# Binding a loop-rich surface on a Nudix hydrolase

Protein loops pose a chemical problem: their exposed backbone and polar side chains already hydrogen-bond to water, and a binder must compensate for whatever water it displaces. Loops make up much of this site on a Nudix hydrolase domain-containing protein from Mycoplasmatota. All structures and binding effects here are computed, with no binder made or assayed.

Target sequence: MKESYIEYIRNMVGDKKIILNSTAIVIPDKQNRILLQRRSDNGLWGLPGGLLEMDETIAEGALREVLEETNLKIKITNFIGIFVNRNMVWRNLDKATVYAFGFVGKVVGGNLKINDEESLELRYFNKDEIPLVHSIDNQKIIEAYYENRFNLIEGVNYDGFK

Starting 64-residue minibinder: SEREKMIKDLRDLMTSLAERYNLLNIKPDKLPVGSPEAKKIDKAMDEVIAAMKVVQSKLEEASQ

A model of the two together, with the target as the first chain:
Amino acid sequence: MKESYIEYIRNMVGDKKIILNSTAIVIPDKQNRILLQRRSDNGLWGLPGGLLEMDETIAEGALREVLEETNLKIKITNFIGIFVNRNMVWRNLDKATVYAFGFVGKVVGGNLKINDEESLELRYFNKDEIPLVHSIDNQKIIEAYYENRFNLIEGVNYDGFK
Amino acid sequence: SEREKMIKDLRDLMTSLAERYNLLNIKPDKLPVGSPEAKKIDKAMDEVIAAMKVVQSKLEEASQ
Repeated sequence: MKESYIEYIRNMVGDKKIILNSTAIVIPDKQNRILLQRRSDNGLWGLPGGLLEMDETIAEGALREVLEETNLKIKITNFIGIFVNRNMVWRNLDKATVYAFGFVGKVVGGNLKINDEESLELRYFNKDEIPLVHSIDNQKIIEAYYENRFNLIEGVNYDGFK
Repeated sequence: SEREKMIKDLRDLMTSLAERYNLLNIKPDKLPVGSPEAKKIDKAMDEVIAAMKVVQSKLEEASQ
């Protein structure tokens, strides 16, 4: 397996602040609960997803991350938007600005299970039971989903497009 | 064991620090860039990062 993009770029630039792209996928069930994973790195909950790699499309990265983490096969049904976390920290605790691409995914196959070592627990949460998630970009994506807001670029005033 | 308990305590501490970091990170979206309040929050976030680095180092040491 070749080096991840984050390893590749950090080997070149060290701890300097960088820009990274990620996906995060809202996967609802029939009761409109959403799937969250408890992260092994800090014990907080978050949406399935992760950093994009060098040679994939955004959609390919989203499908790959969900399959790797949850063993679920999904079909992307909606684009929620692009949300920014200017103070994201990762494993080595170096800062990055993350542009997170949020999607809705519908399960079309697979059986839910913990499928990698980066997840401690997988669980569907009711809207009113969703814990503090690990990052502000995940929080913004979840909020937009439950507000039925889609196709968003953070910072754009959509009232002018009506 | 004492080692397992120490690792659990360090992981719980990491979780608490990560929660604090995330809560601090919510406020900057609503503050003018460079304001005194924003600078205080930035400094507090950097202090949490420093604490997390210490905990991470201790977890790595305990896991050897």

The binder's first helix runs from target N42 and L44, past L132 and N87, to K140. Its second helix lies against target V89, L93 and K95. Each design is made from, and compared with, the current lead, initially this starting sequence.

## The first helix and its surroundings

M14L/A18G/N22D/I26V is a far poorer predicted binder. In the lead, binder A18 rests against target N42 and L44, and N22 hydrogen-bonds to the backbone of target V133, while M14 and I26 only graze the surface. The variant cannot be placed reliably. Glycine may loosen the helix and aspartate lacks asparagine's donor group, but neither cause is isolated.

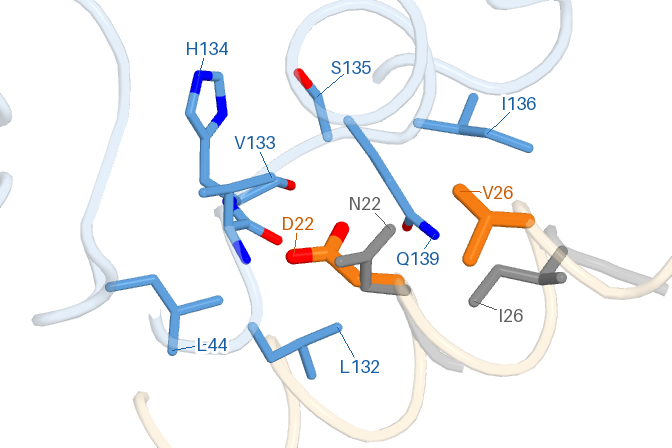
N22D and I26V overlaid on the lead's pose near target V133, I136 and Q139, with old side chains gray, new ones orange and target residues blue. These views use one predicted model apiece and draw its polar contacts as dashes; the text follows the consensus of the predictions, so the two can differ.

With T15L/L23Q/N25D/D46E, computed binding drops sharply, and the binder's position is again uncertain. Before mutation, T15 hydrogen-bonds to the backbone of target N42, L23 touches target L132, N25 hydrogen-bonds to target N85 and N87, and D46 pairs with target K95. Disturbing so many partnerships together plausibly explains the loss.

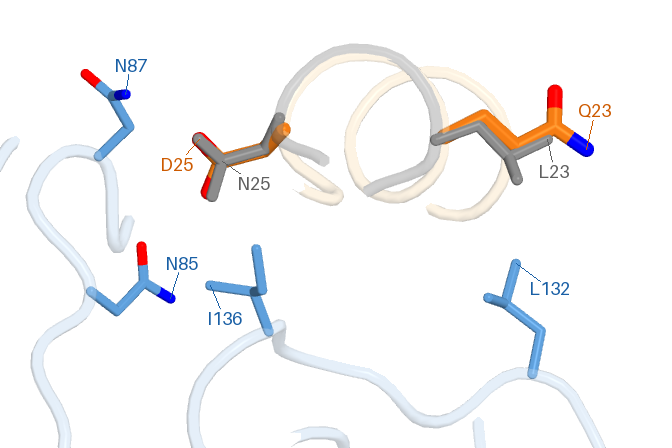
N25D and L23Q overlaid on the lead's pose beside target N85, N87 and L132.

R11K leaves predicted binding about the same. Both side chains are positive, and neither keeps a consistent contact with the target.

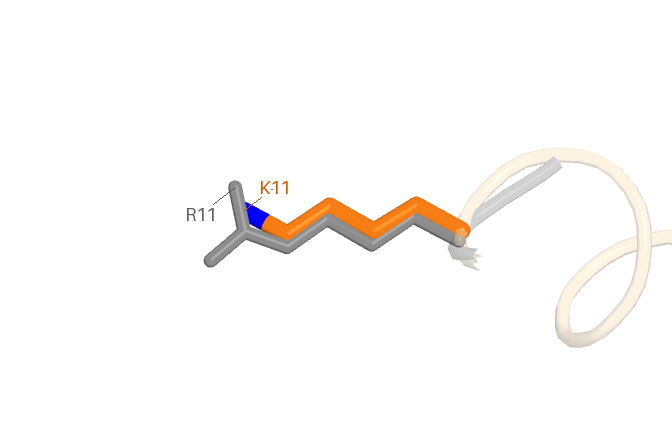
R11K, with no target residue near enough to draw.

## The second helix against target L93 and K95

D46E alone performs much like the lead in silico. The longer glutamate loses the salt bridge to target K95, which suggests that this ion pair contributes little.

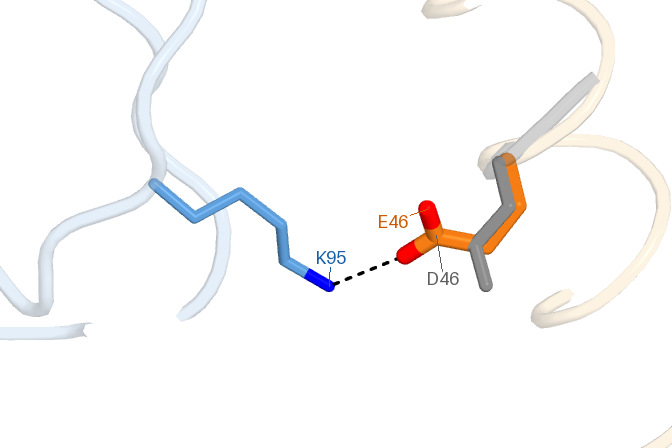
D46E beside target K95.

M14D/A18I/M45Q/K53Y is predicted to destabilize the complex severely, and no dependable arrangement emerges. In the lead, binder M45 leans on target N87 and K53 on target L93. Branched isoleucine could crowd the spot that A18 occupies, and the new aspartate could repel target D41, but the blame cannot be divided. The starting sequence remains the current lead.

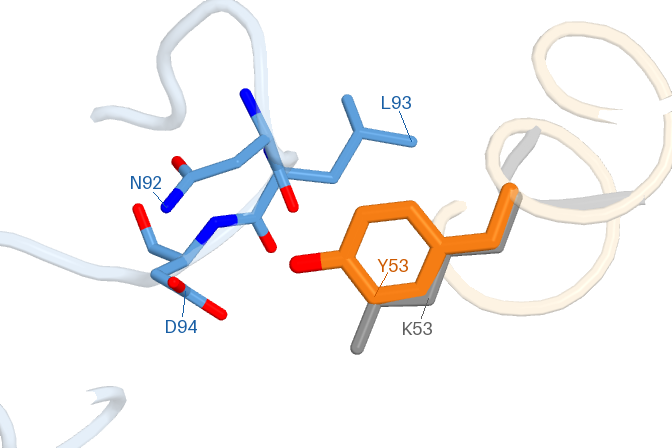
K53Y overlaid on the lead's pose near target N92, L93 and D94.

## Around target R86 and N87, and along the flanks

P28D greatly outperforms the lead in silico and is carried forward. Proline makes no lasting target contact, whereas aspartate forms a salt bridge with target R86 and a hydrogen bond to N87. Binder D29 also settles against target I136. The gain may reflect these contacts, the removal of a proline from a helix, or both.

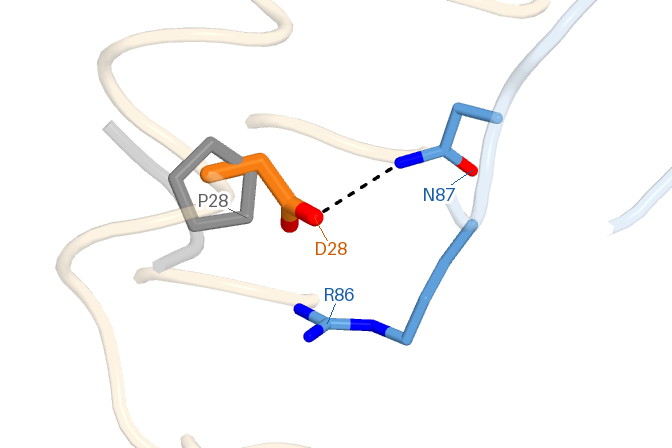
P28D with target R86 and N87.

E19A makes little difference to computed binding and is not kept. Glutamate lies against target L44 and L132, which alanine scarcely reaches, while binder N22 gains a hydrogen bond to the backbone of target I136. The long acidic side chain appears dispensable.

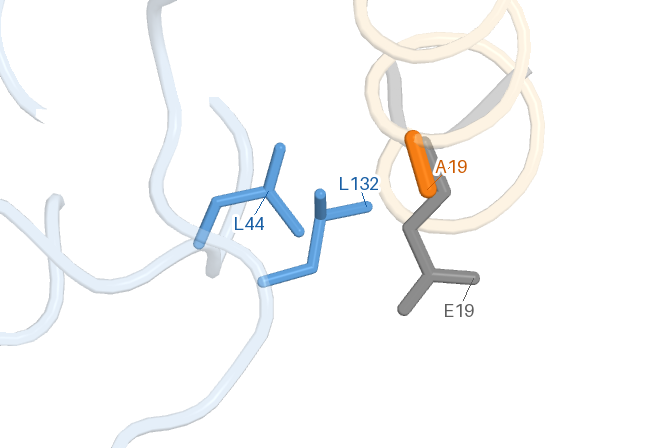
E19A beside target L44 and L132.

Y21A underperforms heavily in silico. Tyrosine lays its ring against target N87 and V89 and hydrogen-bonds to the N87 backbone, and alanine does neither. Binder M14 and M45 also lose their contacts with target N42 and N87, respectively, so the ring probably helps seat both helices.

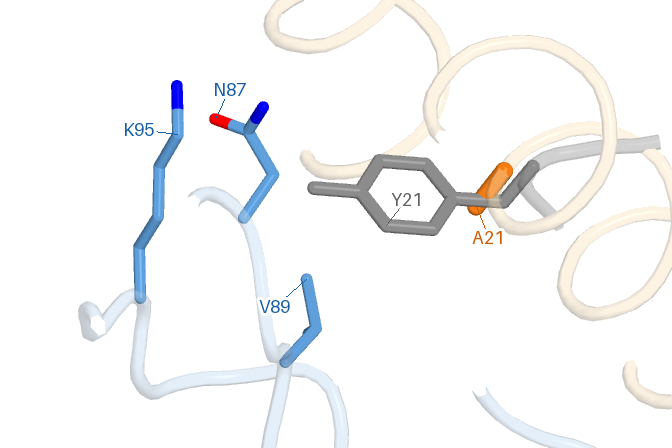
Y21A with target N87, V89 and K95.

For Q56K, predicted binding holds level and the lead stays. A hydrogen bond to the backbone of target R91 gives way to lysine lying along target R91 and L93, apparently an even trade.

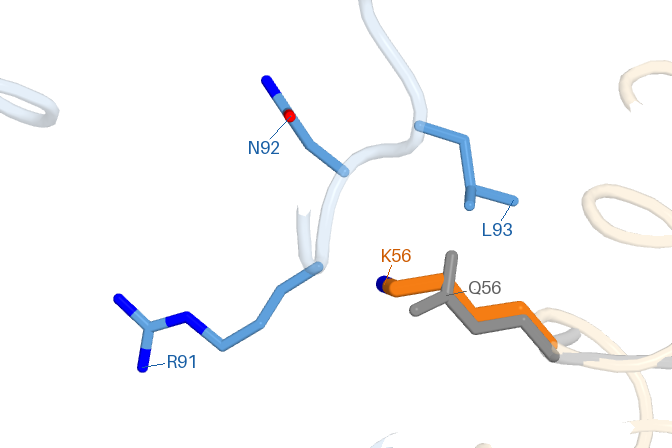
Q56K near target R91, N92 and L93.

E19I is neither a better nor a poorer predicted binder. Isoleucine covers target L44 and L132 as glutamate does, while binder M14 slips off target N42. Matching these leucines with a hydrophobic side chain brings no evident reward.

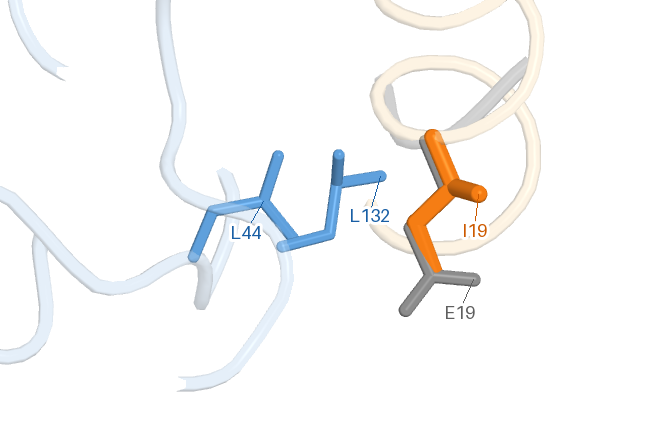
E19I beside target L44 and L132.

Computed binding falls steeply with Y21K/L23E/V33I/M45A. Binder K21 only brushes target N87, E23 hardly reaches target L132, and A45 loses methionine's contact with N87, although I33 now rests on target R86. Binder N25 also lets go of N87, and D28 loses its salt bridge. The erosion around target N87 is a likely cause, consistent with Y21A.

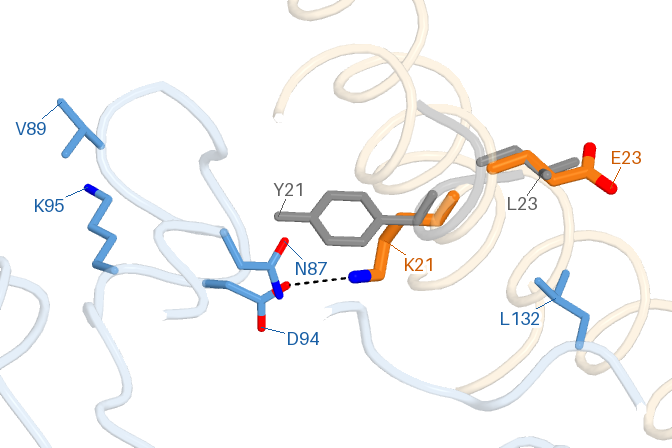
Y21K and L23E with target N87, V89, K95 and L132.

## Target L132 to I136 and the rim of the site

E19A/N22Q/V33Y/Q56K is a better predicted binder and becomes the current lead, retaining P28D. Binder N22 hydrogen-bonds to the backbone of target V133 and touches S135. The longer Q22 bonds to the backbones of V133, S135 and I136 and fits against L132, H134 and S135. In the binder's loop, Y33 lies on target R86, which valine only skims.

Binder A19 and K56 make only glancing contact, I26 leaves target I136, and D28 loses its salt bridge to target R86. Since E19A and Q56K are each neutral alone, N22Q and V33Y are the likelier contributors, though neither is isolated.

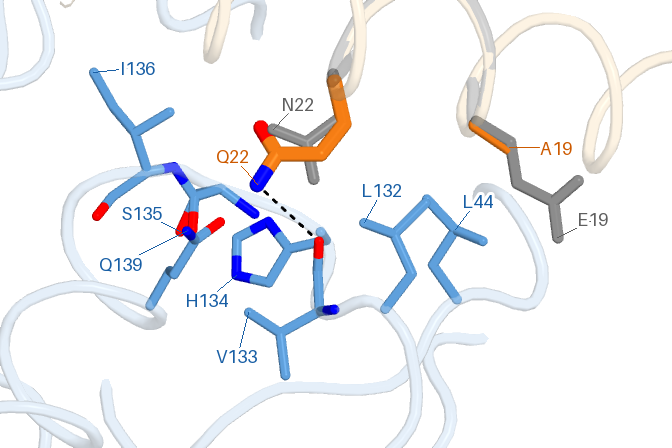
N22Q and E19A with target L44, L132 through I136, and Q139.

M52Y has no clear effect on the predicted stability of the complex and is not adopted. Tyrosine keeps methionine's contact with target L93, adds N42 and W90, and hydrogen-bonds to the backbone of target D41. Binder T15, A18 and Y21 gain packing, while M14 and I49 lose some. New contacts need not yield a net gain.

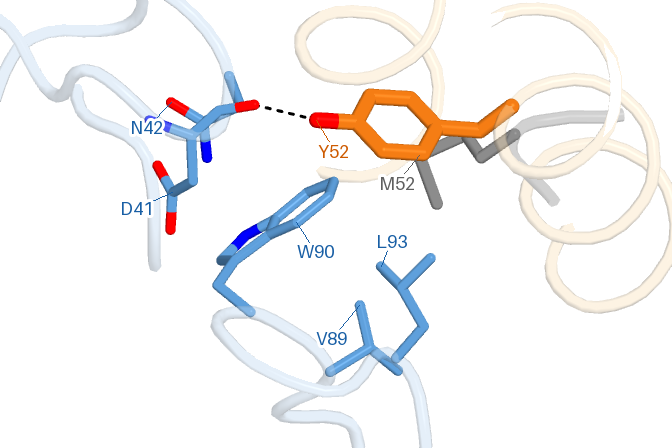
M52Y among target D41, N42, W90 and L93.

Y21F/D29E/Y33K/I49E underperforms the lead in silico. Phenylalanine preserves the ring's packing but lacks the hydroxyl that bonds to target N87. Binder K33 loses contact with the similarly charged target R86, and E49 gives up target V89 while still touching K95. Binder E29 retains the salt bridge to target K140. Any of the losses could contribute.

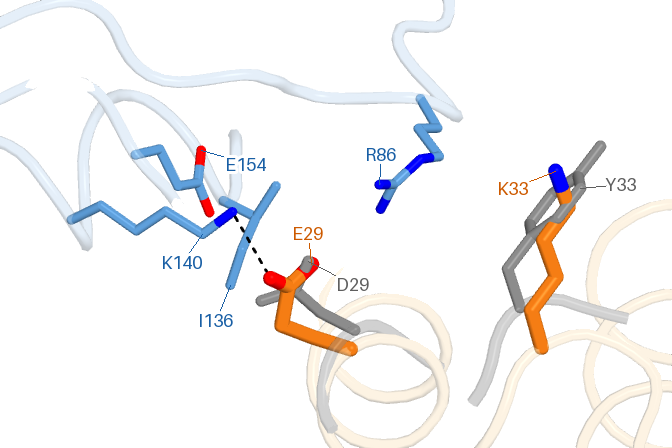
D29E and Y33K with target R86, I136, K140 and E154.

D28Q/Y33V/E37K/S57A roughly matches the lead in computed binding and is not carried forward. Glutamine preserves the hydrogen bond to target N87, suggesting that binder position 28 needs no charge in this setting. Valine largely withdraws from target R86, and binder positions 37 and 57 have no stable target contact before or after. Tolerance of Y33V points toward N22Q as the source of the earlier gain.

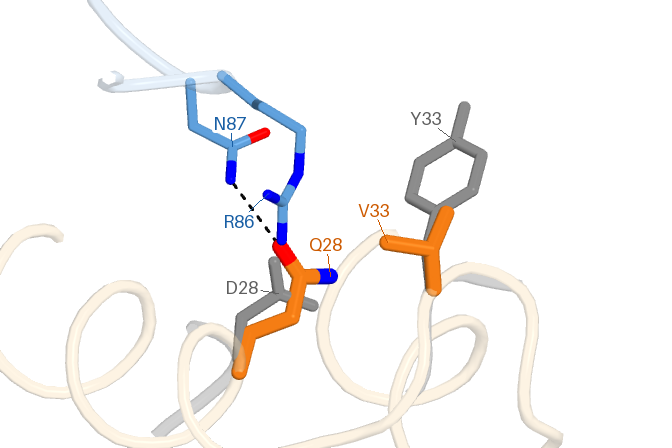
D28Q and Y33V beside target R86 and N87.

Q22H is predicted to destabilize the complex. Histidine still lies along the target loop, keeps the V133 backbone bond and adds a hydrogen bond to target Q139, but loses the bonds to the S135 and I136 backbones. Binder N25, I26 and Y33 also lose packing. A rigid ring seems to match this backbone less well than a flexible amide.

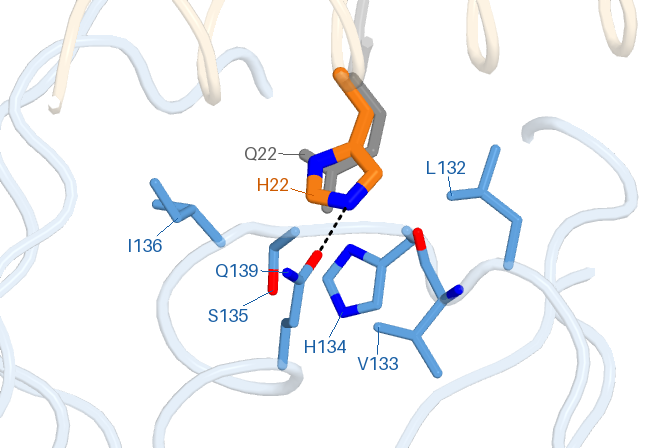
Q22H against target L132 through I136 and Q139.

## The interface as a whole

The best design overall carries E19A/N22Q/P28D/V33Y/Q56K. It far outperforms the start in silico, and its interface is predicted with confidence.

Final sequence: SEREKMIKDLRDLMTSLAARYQLLNIKDDKLPYGSPEAKKIDKAMDEVIAAMKVVKSKLEEASQ

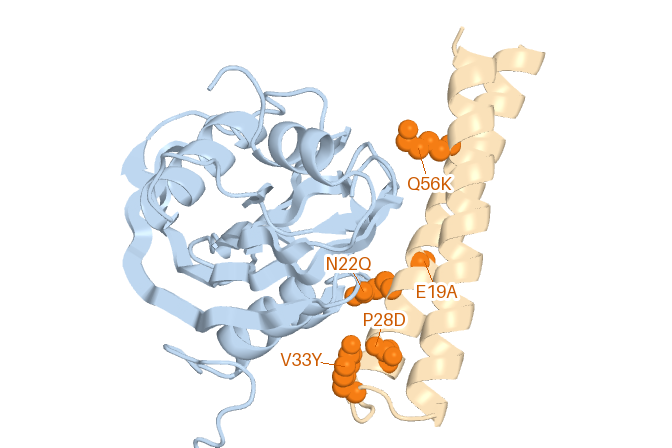
The final complex, with the target pale blue, the binder pale orange and side chains that differ from the start as orange spheres.

The predictions favor a binder that hydrogen-bonds to this target's loops. The clearest preferences are tyrosine at binder position 21, against target N87 and V89; glutamine at 22, along the target backbone from V133 to I136; and aspartate, or probably glutamine, at 28, reaching target N87. Support for a small A18, an amide at N25 and hydrophobic L23, M45 and I49 is weaker, because these binder residues change only alongside others.

Binder positions 11, 19, 46, 52 and 56 tolerate the single substitutions tried. The predictions argue against proline at 28, histidine at 22 and removal of the ring at 21. They also counsel caution with new charges at packed or hydrogen-bonded positions in the middle of the interface.